Target, a tetratricopeptide repeat protein from Roseburia inulinivorans: MKLLDLPLAEKNMLSALDFAEKSNDLISIGCAYRGLGEILKSSDKAEDAAVYFEKAITAFQKAGDTYGVEEVKELMSK

Starting minibinder, 73 residues: SLKEEILKEVEEVGKEYGLSDEEIKQAKEYIVEAFKESEDGDPISVYAYLLRGARFSLKIRLAFAEVFAELFN

The two are predicted to dock like this:
């Protein structure tokens, strides 16, 4: 299953983030950062994952998406 | 067309990521909706809508990420 190929997942989600940033859509940016955090957490890279989760929170906060913020905080608490 | 290429690739890539038939159908619905919402089918706008649409499914977002990587890389 390709979910076990975590380096590829990270590379592809970084490309997704690039698309999202070019769109200036804060919710899509938040979703891409959350995806990166989720991938890195699955890779046992909690410090790196936390950096992306914080960026996701910032994007969701700017969008006024309180559900997105709380969802990320739940992922960070495990 | 770009829409048709994405629809074709998401089925193949989705199976590789272990998406069920129902999840693949949902992913295709996100693609159709994204093209309705974007101006002129611009890939940047389309992908933004896809990321928002599939916000609750990491597997679907990963499938989209690979499809776009294959088509634009």
């Amino acid at each position: 299953m390709k979910l076990l190929d975590l380096p590829l997942a990270e590379k592809n989600m970084l490309s997704a983030l690039d698309f999202a940033e070019k769109s200036n859509d804060l919710i899509s940016i938040g979703c891409a950062y959350r995806g990166l955090g989720e991938i890195l957490k699955s890779s046992d890279k909690a410090e790196d994952a936390a950096v992306y989760f914080e960026k996701a929170i910032t994007a969701f906060q700017k969008a006024g998406d309180t559900y997105g913020v709380e969802e990320v905080k739940e992922l960070m608490s495990k | 067309s770009l829409k048709e290429e994405i629809l074709k690739e998401v089925e193949e890539v989705g199976k590789e990521y272990g998406l069920s038939d129902e999840e693949i159908k949902q992913a295709k619905e996100y693609i159709v909706e994204a093209f309705k919402e974007s101006e002129d089918g611009d890939p940047i706008s389309v992908y933004a809508y896809l990321l928002r649409g599939a916000r609750f499914s990491l597997k679907i977002r990963l499938a989209f990420a690979e499809v776009f990587a294959e088509l634009f890389n």

The site was mostly helical, with a nonpolar stretch (target A9, M13, A16, F19, I39) and several charged side chains (target K2, D25, R34, E38, D65). The binder met it mainly through helices 3 and 4 and the loop between them. Nothing here was measured; all structures and outcomes were computed. Each variant was made by mutating the baseline, meaning the best binder up to that point.

In the F56->L, L62->K variant, predicted recognition of the target was far poorer. Binder F56 in the loop had rested on target Y67, and binder L62 in helix 4 on target A9 and I39. The variant could not be placed reliably. Burying a lysine among nonpolar side chains was a plausible cause, though the loop mutation may have contributed.

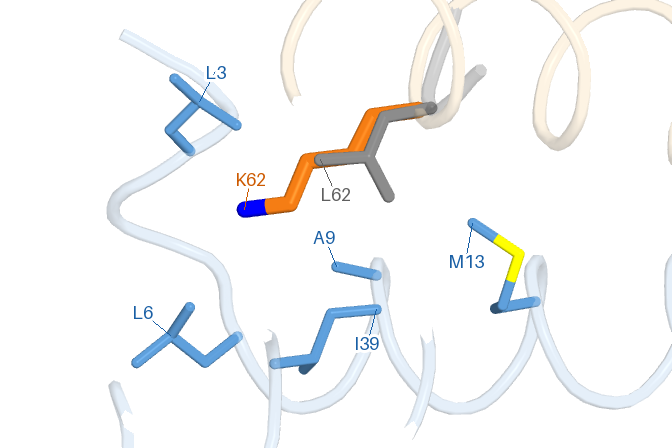
L62->K overlaid on the baseline pose near target A9, M13 and I39, with the old side chain gray, the new one orange and target residues blue. Throughout, dashed lines are the polar contacts of just the one model drawn; the text counts only contacts that most of the models share.

Entry note: the R61->G, A69->F variant was predicted to bind far less tightly than the baseline. In helix 4, binder R61 had hydrogen-bonded to the backbone of target C31 and paired with target E38, despite the like charge of target R34 nearby. Glycine only grazed target M13, and may also have loosened the helix. The new binder F69 lay against target K11 and N12, which apparently did not compensate.

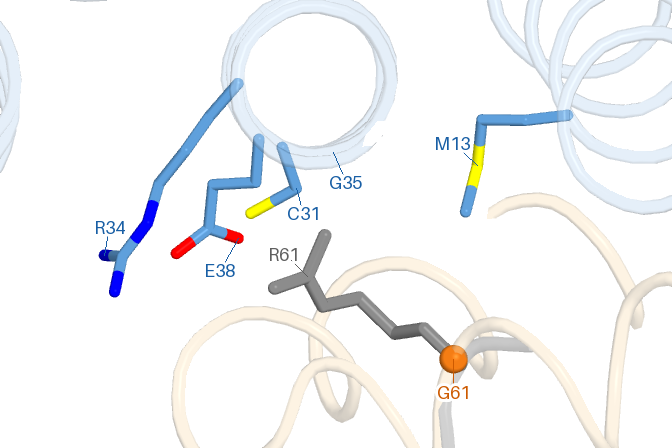
R61->G beside target M13, C31, R34 and E38.

Entry for R52->K, K59->E: relative to the baseline, predicted binding improved. In helix 3, binder K52 kept the arginine's salt bridge to target D25 and its packing on target I27 and S28. In helix 4, binder E59 settled against target M1, where the lysine had only brushed target L3. These small shifts did not clearly explain the gain or assign it to either mutation. Both were carried forward.

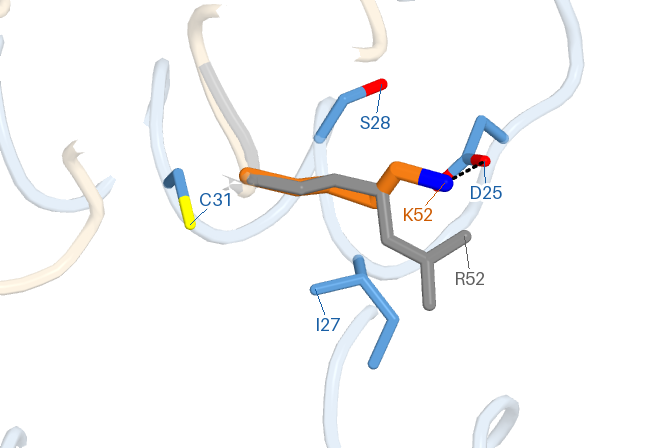
R52->K beside target D25, I27 and S28.

The short version for Y17->H, L51->W, E59->R, A65->E: much worse binding was expected. No dependable complex emerged. Binder L51 in helix 3 had fitted against target A16 and S28, and binder A65 in helix 4 against target N12, so larger side chains may have crowded either spot. Binder Y17 and E59 had reached only target K2 and M1, respectively.

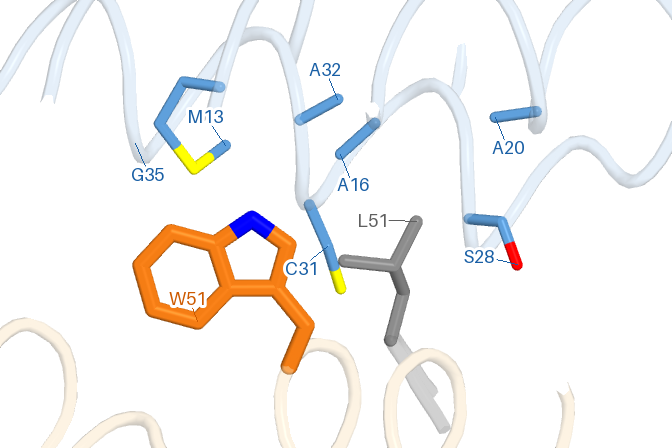
L51->W among target M13, A16, S28 and C31.

In comparison to the baseline, the binder carrying I44->S and E66->Q showed a large loss of predicted affinity. Binder I44 in helix 3 had covered target F19, K22 and S23, which the small, polar serine scarcely reached. Binder position 66 touched target N12 only lightly before and after, so lost isoleucine packing seemed the likelier cause.

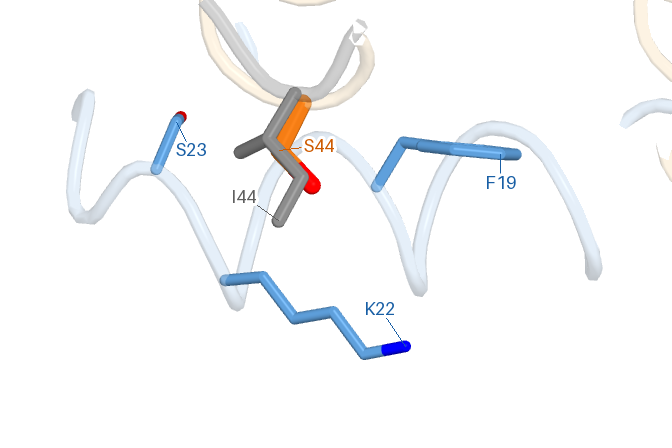
I44->S beside target F19, K22 and S23.

In the S45->N, Y47->L variant, modelled recognition of the target was much poorer. In helix 3, binder Y47 had lain against target A16 and F19, while binder S45 had no lasting partner. The variant's position on the target was uncertain, so there were no new contacts to explain the loss.

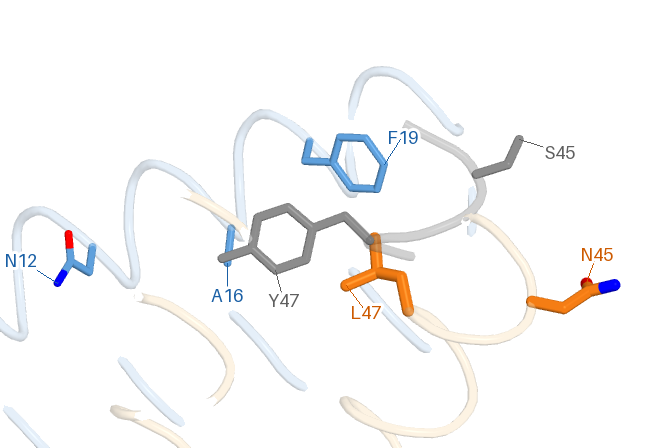
Y47->L and S45->N with target N12, A16 and F19.

Entry note: the Y30->F, S45->N, Y47->L, R61->E variant was predicted to bind more tightly than the baseline. Binder E61 formed a salt bridge with target R34, whose charge the arginine had shared, and leaned on target M13, although it now sat near the like charge of target E38. Binder L47 kept the packing on target A16 and F19, binder N45 skimmed target S23, and binder F30 in helix 2 made no stable contact.

Since S45->N and Y47->L had fared badly as a pair, the difference lay with R61->E, Y30->F or both. The contacts pointed toward the charge reversal, but no variant isolated it. All four mutations entered the baseline.

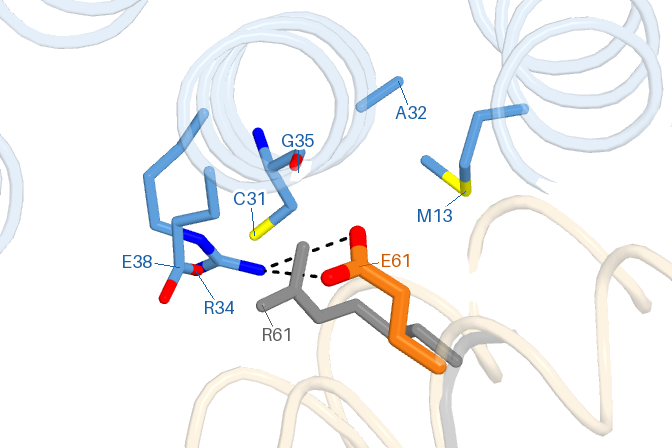
R61->E beside target M13, R34 and E38.

Entry for P43->W, L47->F, R55->N, E61->P: relative to the baseline, computed binding deteriorated sharply. No convincing bound arrangement was found. Binder R55 in the loop had formed a salt bridge with target D65, and binder E61 one with target R34, and neither neutral replacement could do that. Proline could also have distorted helix 4. The effect of the bulkier helix 3 residues near target F19 could not be separated out.

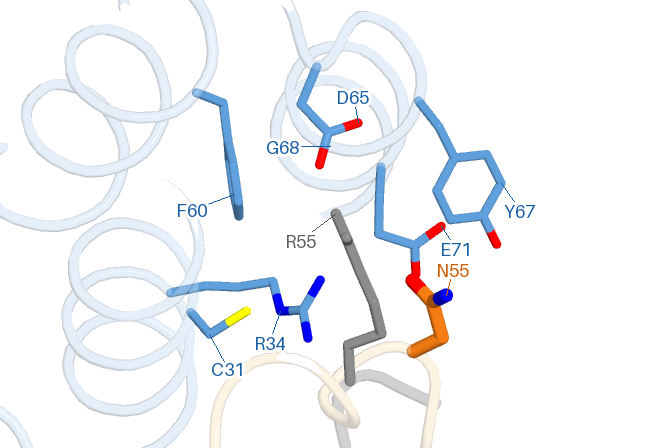
R55->N near target R34, D65 and Y67.

The short version for Y17->H, R55->W, E61->D, L62->A: far worse binding was predicted. The binder had no well-defined placement. Tryptophan removed the charge that had paired with target D65, aspartate shortened the reach toward target R34, and alanine removed most of the side chain that had met target A9, M13 and I39. Any of these could have mattered, as could the change beside target K2.

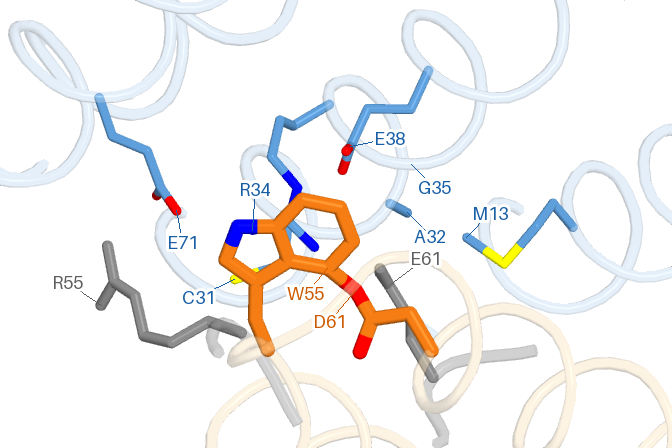
R55->W and E61->D overlaid on the baseline pose near target M13, R34, E38 and E71.

Compared with the baseline, the binder carrying A48->Y and K52->H showed a steep loss of modelled affinity. Its bound geometry was unresolved. Binder A48 in helix 3 had sat just within reach of target S23, D25 and S28, perhaps leaving too little room for tyrosine. Histidine, shorter and mostly neutral, was probably a poor substitute for binder K52 opposite target D25.

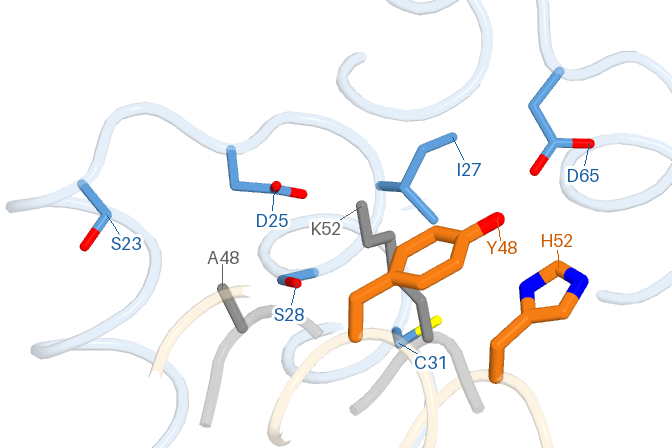
K52->H and A48->Y near target S23, D25, I27 and S28.

In the P43->F, L62->Y variant, predicted recognition was far poorer. Binder Y62 still met target M13 and I39 and added a hydrogen bond to the backbone of target G35, but no longer packed against target A9. Binder F43 lacked the proline's faint contact with target F19, and helix 1 lost interactions with target K2. The larger ring at binder position 62 may have shifted the fit, at a cost the new hydrogen bond could not repay.

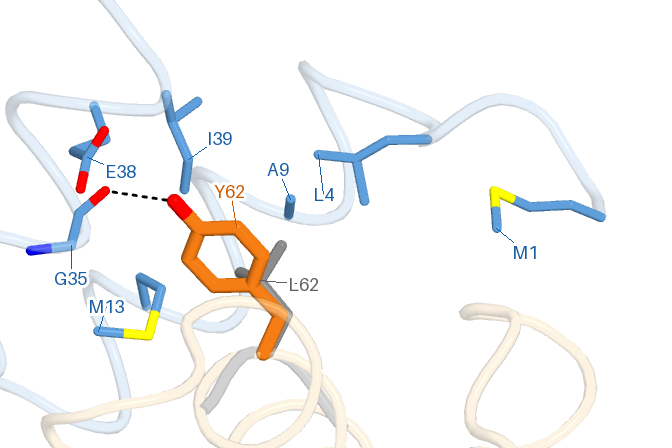
L62->Y among target A9, M13, G35 and I39.

Entry note: the K52->Y, L58->E variant was expected to bind much less tightly than the baseline. No trustworthy pose was obtained. Tyrosine could not keep the salt bridge to target D25. Binder L58 in helix 4 had rested against target E38, so a glutamate there plausibly traded packing for repulsion.

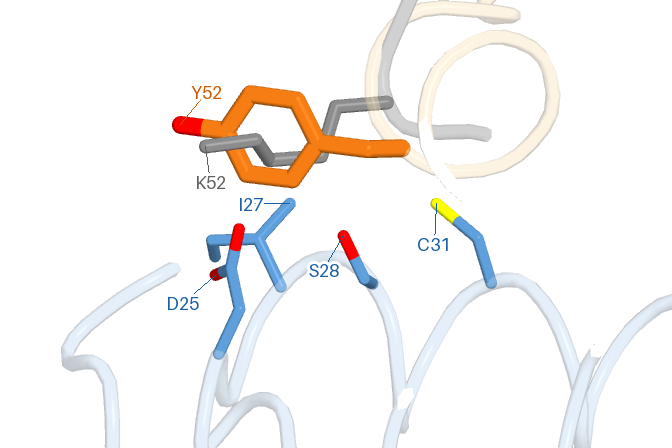
K52->Y beside target D25, I27 and S28.

Entry for Y17->Q, E66->Q: predicted binding persisted about unchanged, and the baseline was kept. Binder Q17 in helix 1 gave up the tyrosine's contact with target K2. Binder Q66 stayed against target N12, but the salt bridges from binder E66 and E16 to target K2 disappeared. That lysine therefore seemed to contribute little. The result also pointed to I44->S in the earlier pairing with E66->Q, though that was on a different baseline.

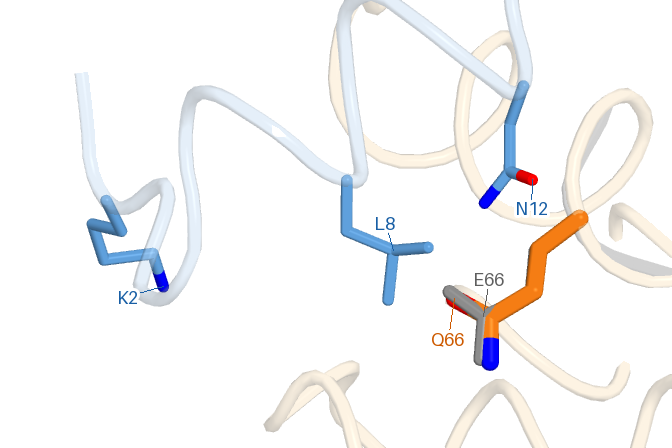
E66->Q near target K2, L8 and N12.

The short version for Y17->Q, N45->S: essentially no change in binding was predicted, and neither mutation was retained. Binder Q17 only grazed target K2, and the salt bridges to that lysine were again lost. Binder S45 dropped the asparagine's light touch on target S23, suggesting that this contact was also dispensable.

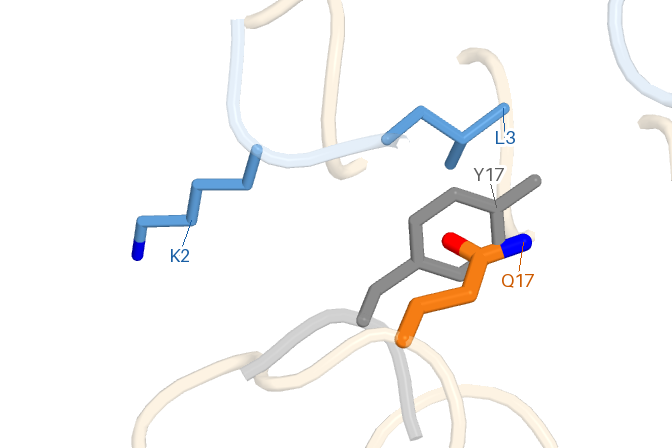
Y17->Q near target K2 and L3.

In comparison to the baseline, the binder carrying L47->F, L51->G, E59->Q and L62->V showed a large loss of computed affinity. Binder F47 kept the contacts with target A16 and F19, and binder Q59 gained packing on target M1 and a hydrogen bond to the backbone of target K2. However, binder G51 lost hold of target A16, and binder V62 exchanged target I39 for target L3. Shrinking these two leucines probably thinned the nonpolar core, and glycine may have destabilized helix 3.

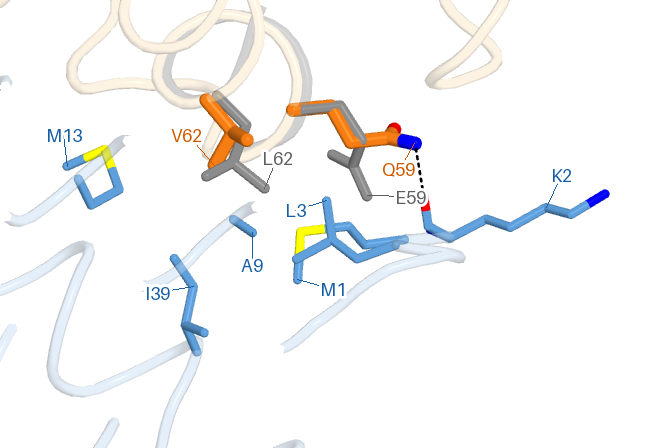
L62->V and E59->Q with target M1, K2, L3, A9, M13 and I39.

In the F56->D, E66->Q variant, predicted recognition was intact, about level with the baseline. Binder D56 hydrogen-bonded to target Y67, whereas the baseline's phenylalanine had no stable partner, and binder R55 also came to rest on that tyrosine. Binder Q66 remained on target N12 while contacts with target K2 fell away. The exchange brought no clear benefit and was not carried forward.

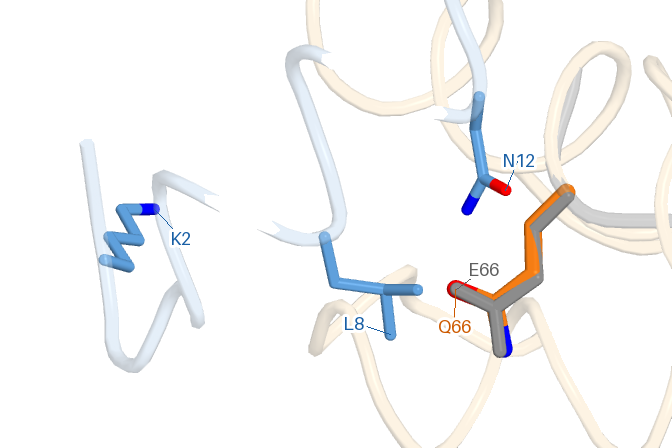
E66->Q with target K2, L8 and N12.

The best design overall carried Y30->F, S45->N, Y47->L, R52->K, K59->E and R61->E, and was predicted to bind far better than the start.

Final sequence: SLKEEILKEVEEVGKEYGLSDEEIKQAKEFIVEAFKESEDGDPINVLAYLLKGARFSLEIELAFAEVFAELFN

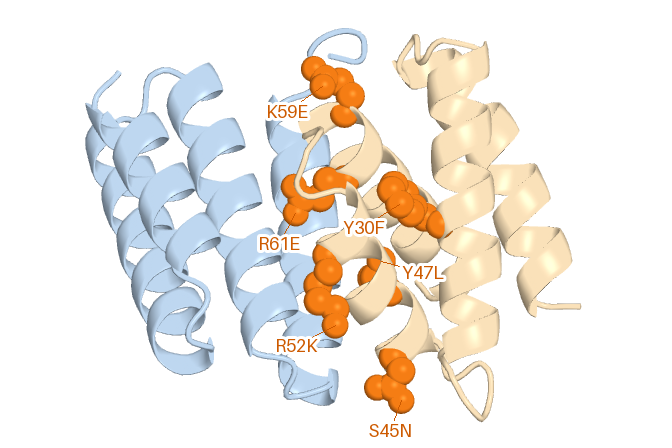
The whole final complex, with the target pale blue, the binder pale orange and side chains that differ from the start as orange spheres.

The predictions favored a nonpolar face on binder helices 3 and 4: I44 against target K22 and S23, L47 and L51 over target A16, L58 beside target E38, and L62 among target A9, M13 and I39. Small binder A65 and A69 sat against target N12, while binder F68 and F72, never mutated, covered target F19. Leucine at binder position 47 was favored only in the company of F30 and E61.

Around that face, the favored design matched charges: binder K52 with target D25, binder R55 with target D65, and binder E61 with target R34. Contacts with target K2 and Y67 appeared optional, and binder positions 17, 45, 56 and 66 tolerated polar replacements.

Because mutations always came in groups, the individual cautions remained inferences. The predictions disfavored variants that shrank binder I44, replaced binder L51 or L62 with something smaller or bulkier, put charge at binder position 58, 62 or 65, or crowded binder A48. They likewise disfavored those that removed the positive charge at binder position 52 or 55, or placed glycine, proline or the shorter aspartate at binder position 61.